# Designing an antibody against riboflavin synthase

A loop tyrosine with lysines nearby marks this site on riboflavin synthase from an unclassified member of the Enterobacteriaceae. The binder is an antibody Fv. Every complex described here is modeled, and every outcome is predicted from those models rather than measured.

Target: MIIKTPNLFTSDLKKGDSIANNGCCLTISNINNDLLYYNIIKNTLNITTFKKLKKGDYLNVEKSLKLIDFIGGHLISGHITDIATIIKIKNYMNSKTIWFKPYHQSQMKYIIQKGSICIDGISLTIDKVYINKFSINLIPETIIKTSLASKKINQIVNIEVDLYTKIAVNTIEKLFFQ

Starting antibody: VH: QVQLQESGPGLVAPSQSLSITCTVSGFSLGSYYDNWVRQPPGKGLEWLGMIDTGGGPGYNSALKSRLSISKDNSKSQVFLKMNSLHTDDTARYYCAREENPNWAYWGQGTTLTVSS VL: DIVLTQSPASLSASVGETVTITCRASGNDDDFVAWYQQKQGKSPQLLVYYDDRLADGVPSRFSGSGSGTQYSLKINSLQPEDFGSYYCQHDYGSTYTFGGGTKLEIK

Structure prediction before any mutation:
Amino acid sequence: MIIKTPNLFTSDLKKGDSIANNGCCLTISNINNDLLYYNIIKNTLNITTFKKLKKGDYLNVEKSLKLIDFIGGHLISGHITDIATIIKIKNYMNSKTIWFKPYHQSQMKYIIQKGSICIDGISLTIDKVYINKFSINLIPETIIKTSLASKKINQIVNIEVDLYTKIAVNTIEKLFFQ
Amino acid sequence: QVQLQESGPGLVAPSQSLSITCTVSGFSLGSYYDNWVRQPPGKGLEWLGMIDTGGGPGYNSALKSRLSISKDNSKSQVFLKMNSLHTDDTARYYCAREENPNWAYWGQGTTLTVSS
Amino acid sequence: DIVLTQSPASLSASVGETVTITCRASGNDDDFVAWYQQKQGKSPQLLVYYDDRLADGVPSRFSGSGSGTQYSLKINSLQPEDFGSYYCQHDYGSTYTFGGGTKLEIK
């Protein structure tokens, strides 16, 4: 996969560095000016949105955190836990609500109202949670700064559920339901 | 076009178990959920549970202790199992595919009679 | 748990009349109300989803509306093929819930 990056994004990157692409960590195989090259393995293709990417599609790219970069959102590992389909979009004067349906319903146990979730590499707060779907609200700053605001109904996104939530739920399940 | 067809035993004794198969033909482009719904004679619809494309189930909480939903993607089949049958479980059982838009594809249903 | 109260339970009307069926949720609704038609001996068929959107192939004489806790299905200019049962459906919380149904009989 080859992506074109904005001005000077590649200036401090090297072959072998890890970059999140729509929330999925990939290793740079080559750099040519503003172009990043990645090799994507079959397992990554099968569990992410990358197998459906087309030339000209936009990706959210983020460099790896350093220890001095402290947190405006939740901790994001860059390990995608599922994909989700956009099923509804509501536009308001100062916000946008997007509804998502995860590919695996089993992910819903990790999706808790007012909890955190990462969608295409963006840390967001979960608004509503239904049996097989959840919502987020985009505020004006997030609408301007991300590709998520331009998504349409039926498009797919990468999701990463909150690690602490996943650990808590899985631990409770092992204690009470084995 | 997606088509669903239910098949089941027709008649089962009380306290026995039910197994109904939904056979799906056609192709869905996105994520989907296959749902089970029942309708007792002369009564309304009751949702029983669902299963996602990857095999993750969800259940009606009132019936969860008696229900199991599973699937075999290689055969394009979804299975509903219900234990400890009671005469009140007599109903027509439907499978329906939930995708965009919502629940557009329903099977014709199969009738289960629970009688002694 | 959300309870859907659908009214009326039965309704008689003549061809050409306009009828309205209502569905009231016990809690707030976030725009996931659907309406189904079921003719006797047949499976349900989707008419309206997301409160007010017509499913493909559904005649424009059907319309959905509503907000908050109250939703309606309106059928303008009833046709003989419109008789049967109608169900609202809501997804809220951990389950799907159907209304009790409305039996529409043509005079």

Numbering is sequential along each chain. Antibody residues are marked heavy or light; all others are the target's.

Initially, light Phe32 rests against Ile87, Lys88, Trp99, Tyr130 and Lys133, while the heavy chain meets the region around Tyr103, Gln105 and Asn132. Each round makes two swaps in the current lead, the best design so far.

## Heavy N100R and light D31G

What follows from adding a positive charge and removing a negative one?

Predicted binding is stronger, and this becomes the current lead. Heavy Arg100 lies against Tyr103, replacing the asparagine's hydrogen bond to Asn154. Light Gly31 gives up a salt bridge to Lys90 and a backbone hydrogen bond to Lys88, but light Asp30 takes over both, which may cushion the loss.

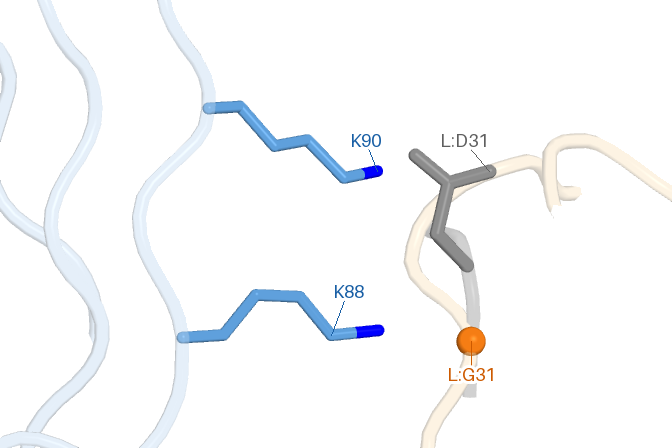
Light D31G near Lys88 and Lys90, with the old side chain gray, the new orange and target residues blue. Throughout, dashed lines are the polar contacts of just the one model drawn; the text goes by what most predictions agree on, which may be fewer bonds.

## Heavy E98D and light D91E

Does it matter if one acid shortens and another lengthens?

The pair is predicted to boost binding greatly, and both swaps are kept. Heavy Asp98 retains the hydrogen bond to Asn132 and adds one from its backbone to Gln105. Light Glu91 still touches Tyr130 and pairs with Lys133. With charge unchanged, better reach at either position may explain the gain.

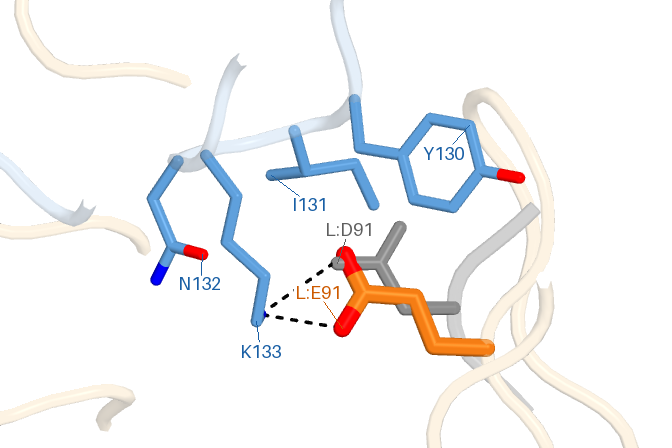
Light D91E beside Tyr130, Ile131, Asn132 and Lys133.

## Heavy Y32L and heavy T53V

How do aliphatic side chains fare in place of two hydroxyl-bearing ones?

Predicted binding is about the same, so the current lead stays. Heavy Leu32 loses the tyrosine's faint contact with Gln105. Heavy Val53 settles against Gln105 and Ser106, which threonine only grazes, without evident net benefit.

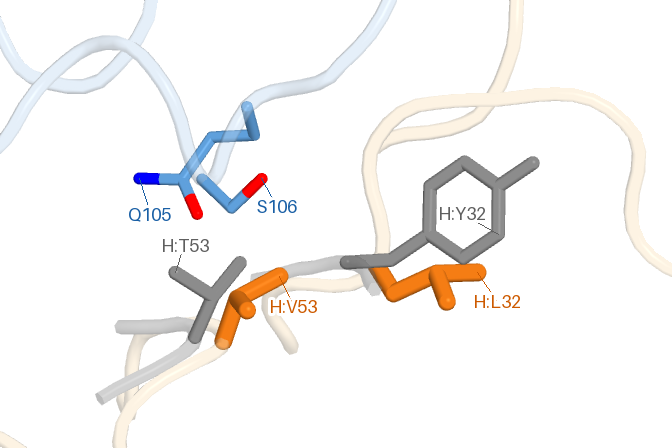
Heavy T53V and Y32L near Gln105 and Ser106.

## Heavy T53I and light Y50F

What happens when both chains lose a hydroxyl?

The swaps are predicted to be harmless but are not kept. Heavy Ile53 makes no lasting contact. Light Phe50 loses the hydrogen bond to Lys101 while its ring stays against Ile87 and Lys133, suggesting that the hydroxyl is dispensable.

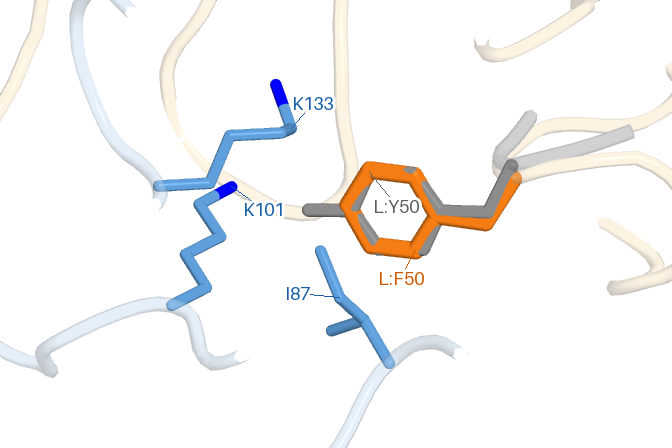
Light Y50F with Ile87, Lys101 and Lys133.

## Light D29E and light Y50R

How does the site receive a longer acid and an arginine?

Predicted binding is far weaker, and the pair is dropped. Light Glu29 preserves the backbone hydrogen bond to Lys90. Light Arg50 still meets Ile87 but loses Lys101 and Lys133, plausibly because its positive charge repels theirs.

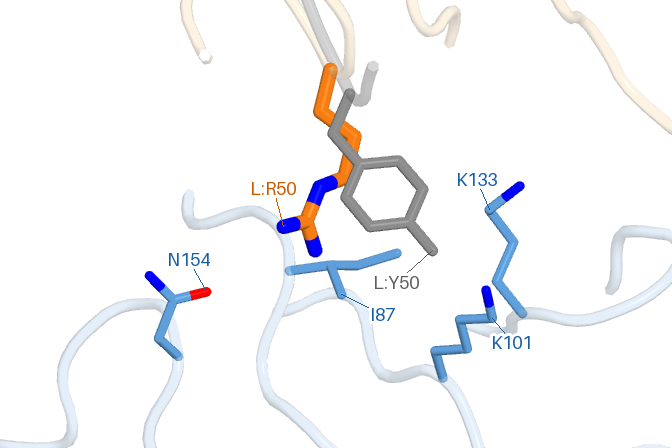
Light Y50R among Ile87, Lys101, Lys133 and Asn154.

## Light F32E and light S94W

What if one loop gives up a ring and another gains one?

This is expected to hurt badly, so the current lead stands. No reliable pose emerges, leaving the new contacts unknown. Glutamate probably cannot replace light Phe32's broad packing around Trp99 and Tyr130, though tryptophan might also crowd Ile131, which light Ser94 only brushes.

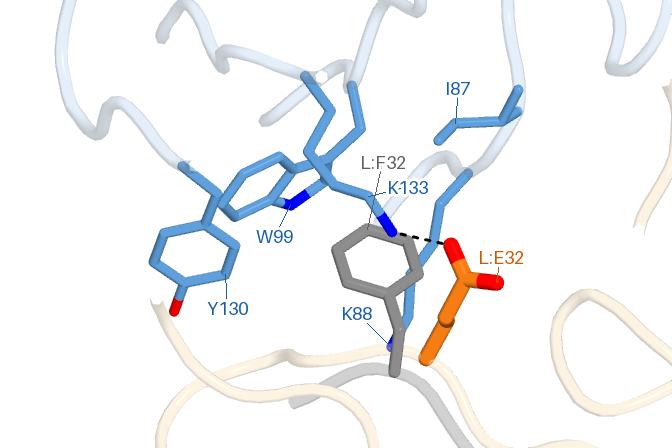
Light F32E with Ile87, Lys88, Trp99, Tyr130 and Lys133.

## Light Y92S and light G93W

What comes of moving aromatic bulk one position along?

The predicted effect is strongly negative, and neither swap is kept. Light Ser92, like the tyrosine, only skims Tyr130. Light Trp93 presses on Tyr130 where glycine scarcely reaches it, and light Asp30's backbone hydrogen bond shifts from Tyr130 to Lys88. The added bulk may displace the neighboring loop.

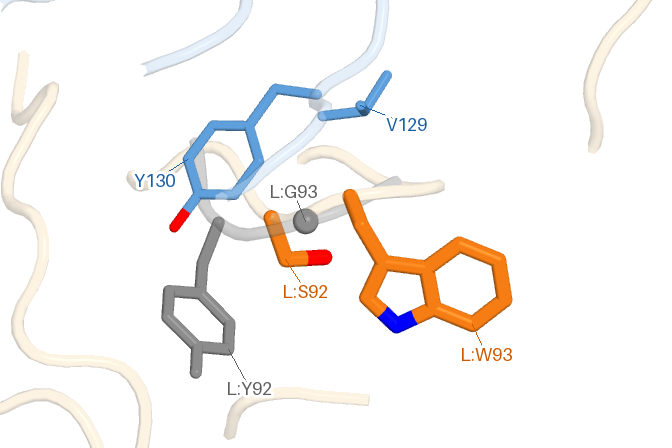
Light G93W and Y92S beside Val129 and Tyr130.

## Light Y50L and light G93L

How does leucine serve in place of a tyrosine and a glycine?

The pair is predicted to diminish binding and is set aside. Light Leu50 loses Lys101 and Lys133 and hardly reaches Ile87. Light Leu93 gains packing on Tyr130 and a backbone hydrogen bond with Ile131, but light Asp30 shifts as in the previous round. Either the missing ring or the added bulk could be responsible.

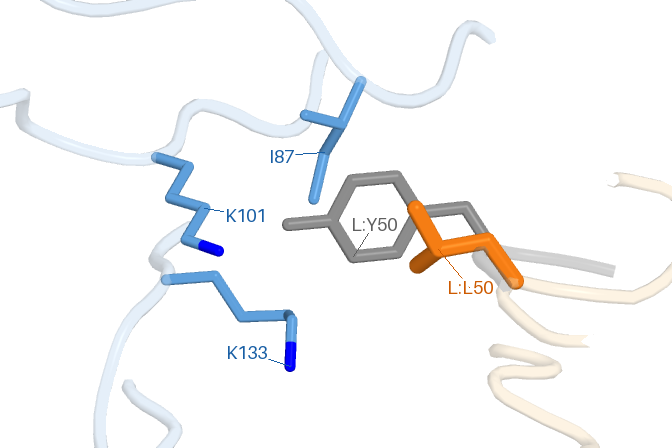
Light Y50L near Ile87, Lys101 and Lys133.

## Heavy Y33I and light Y96T

What happens when two tyrosines give way to smaller residues?

The predicted effect is neutral, leaving the current lead in place. Heavy Ile33 keeps the backbone hydrogen bond to Gln105 and packing on Ile131, but loses Asn132 and the hydrogen bond to Ile131. Light Thr96 lets go of Ile131. Neither ring appears essential.

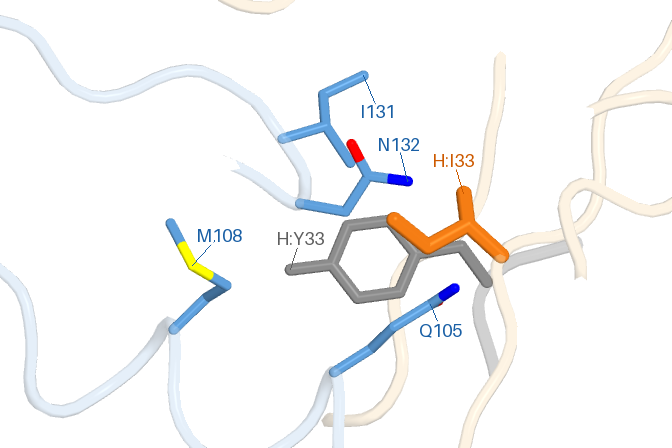
Heavy Y33I with Gln105, Met108, Ile131 and Asn132.

## Heavy Y33L and light R53Q

And if leucine takes that heavy position while an arginine becomes glutamine?

These swaps are expected to help, and both enter the current lead. Heavy Leu33 loses the tyrosine's hydrogen bonds but still nestles against Gln105, Ile131 and Asn132, while heavy Ser31 gains bonds to the backbones of Tyr103 and Gln105. Light Gln53 forfeits arginine's hydrogen bonds to Ile87 and Asn154. A better-seated heavy loop, or less positive charge facing a lysine-rich surface, may outweigh those losses.

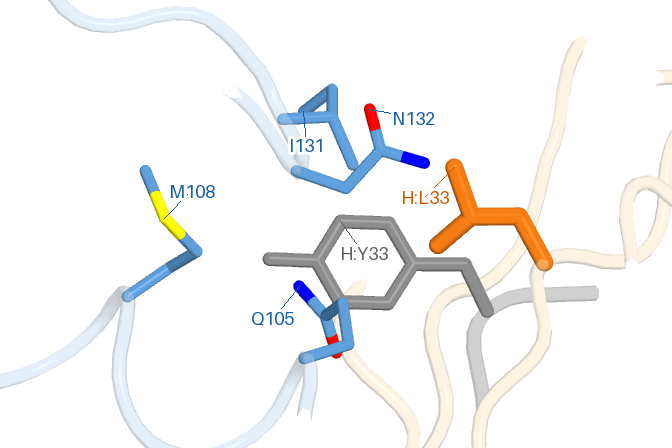
Heavy Y33L with Gln105, Met108, Ile131 and Asn132.

## Heavy S31N and heavy P101G

What do a larger polar group and a freer backbone bring?

Binding is predicted to weaken, so both are discarded. Heavy Asn31 trades serine's bonds to the Tyr103 and Gln105 backbones for one to Pro102. Heavy Gly101 merely grazes Lys101, while heavy Asp98 and heavy Arg100 lose hydrogen bonds. The proline, despite lacking steady contact, may brace their loop.

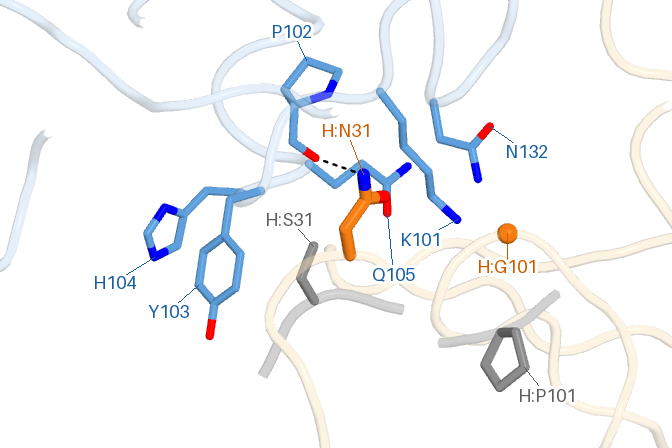
Heavy S31N and P101G near Lys101, Pro102, Tyr103 and Gln105.

## Heavy D52S and heavy P57T

How do two new hydroxyls affect the second heavy loop?

Predicted binding hardly moves, and the current lead stays. Heavy Ser52 touches Gln105 as aspartate does, suggesting that the charge is unnecessary. Heavy position 57 has no stable contact before or after.

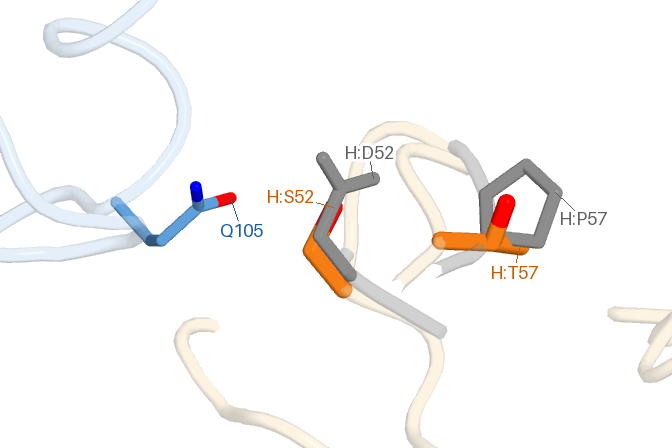
Heavy D52S and P57T with Gln105.

## Heavy G30P and light S94N

What results from stiffening one loop and adding an amide to another?

The pair is predicted to be harmless, though it is not adopted. Heavy Pro30 reaches Tyr103 and His104, unlike glycine, and light Asn94 retains serine's contact with Ile131. The extra packing brings no clear advantage.

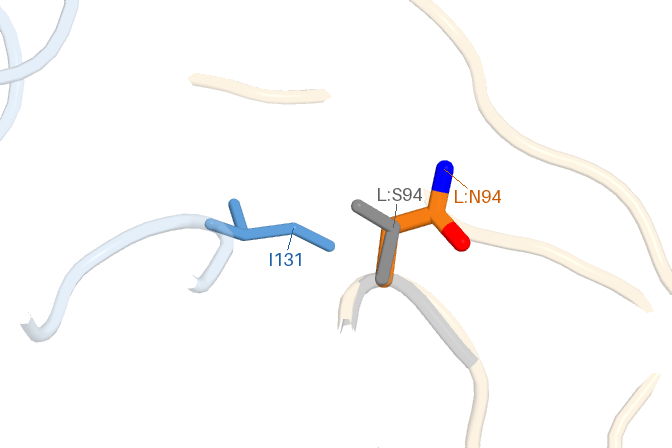
Light S94N beside Ile131.

## Heavy D52S and light D29E

What if these two earlier swaps are combined?

Expected binding is essentially unchanged, and so is the current lead. Heavy Ser52 loosens its contact with Gln105. Light Glu29 keeps the backbone hydrogen bond to Lys90 but loses the salt bridge, which therefore seems to contribute little.

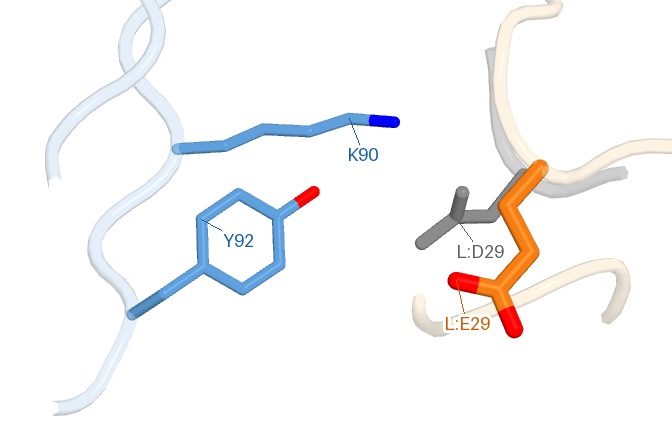
Light D29E near the target's Lys90 and Tyr92.

## Light E91R and light S94V

How does a charge reversal fare alongside a small hydrophobic swap?

The combination is predicted to be very harmful and is rejected. It yields no dependable pose, so the cause is uncertain. Light Glu91 pairs with Lys133, and arginine would probably turn that attraction into repulsion, although valine's effect beside Ile131 cannot be separated out.

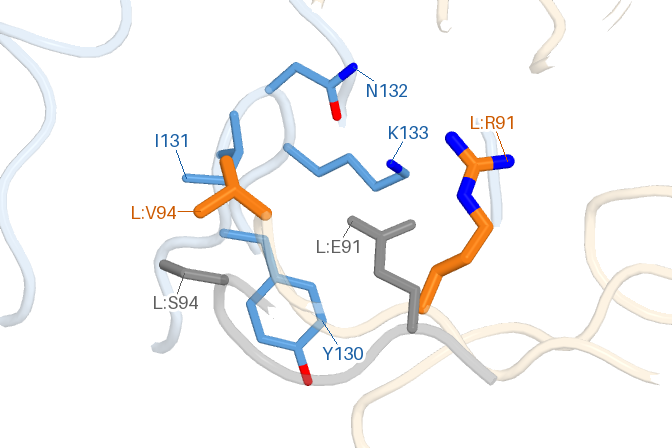
Light E91R and S94V, laid onto the earlier design's pose, near Tyr130, Ile131, Asn132 and Lys133.

## Heavy D52S and heavy G54D

Does moving an acid along the loop change anything?

No appreciable change in binding is predicted, and the swaps are left out. Heavy Ser52 eases away from Gln105, while heavy Asp54 adds a contact with Ser106. Neither position gives the acid a salt bridge, perhaps explaining the indifference.

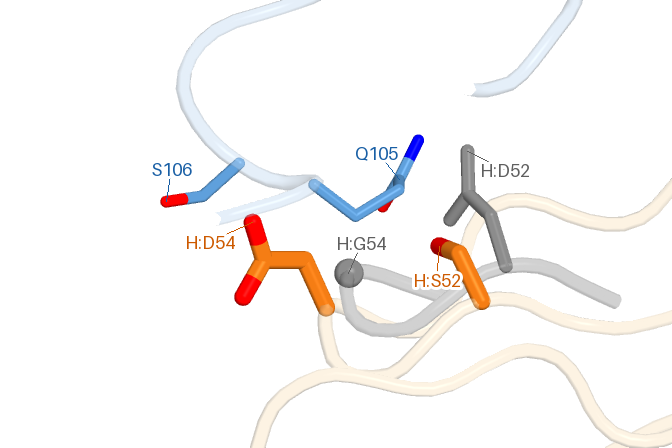
Heavy D52S and G54D near Gln105 and Ser106.

## What this target wants

The best design comes from round ten, with predicted binding far stronger than at the start. It carries heavy Y33L, E98D and N100R, plus light D31G, R53Q and D91E.

Final antibody: VH: QVQLQESGPGLVAPSQSLSITCTVSGFSLGSYLDNWVRQPPGKGLEWLGMIDTGGGPGYNSALKSRLSISKDNSKSQVFLKMNSLHTDDTARYYCARDERPNWAYWGQGTTLTVSS VL: DIVLTQSPASLSASVGETVTITCRASGNDDGFVAWYQQKQGKSPQLLVYYDDQLADGVPSRFSGSGSGTQYSLKINSLQPEDFGSYYCQHEYGSTYTFGGGTKLEIK

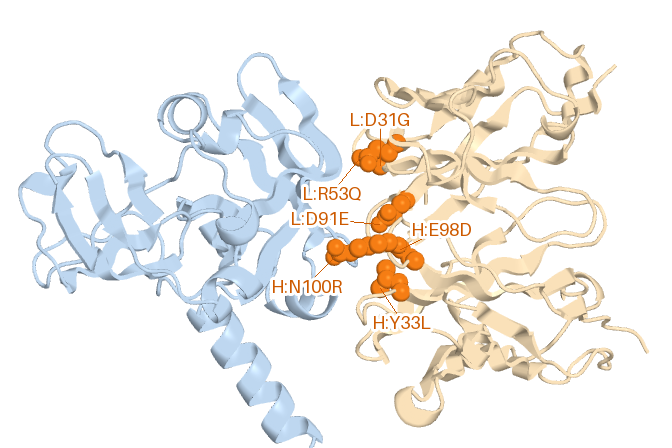
The final complex, with the target pale blue, the binder pale orange and side chains that differ from the start as orange spheres.

On the light chain, the predictions favor rings and acids: phenylalanine at 32 against Trp99 and Tyr130, an aromatic at 50 against Ile87 and Lys133, and glutamate at 91 paired with Lys133. Light Asp30 and light Asp51 add salt bridges to Lys128 and Lys88.

On the heavy chain, they favor serine at 31 bonding to the target's backbone, leucine at 33 against Ile131, aspartate at 98 bonding to Asn132, and arginine at 100 against Tyr103, perhaps braced by proline at 101. Heavy positions 52 to 54 tolerate the swaps tried.

Because swaps come in pairs, individual roles remain inferences. The predictions argue against positive charge at light 50 or 91, removing the rings at light 32 or 50, and bulk in place of light Gly93.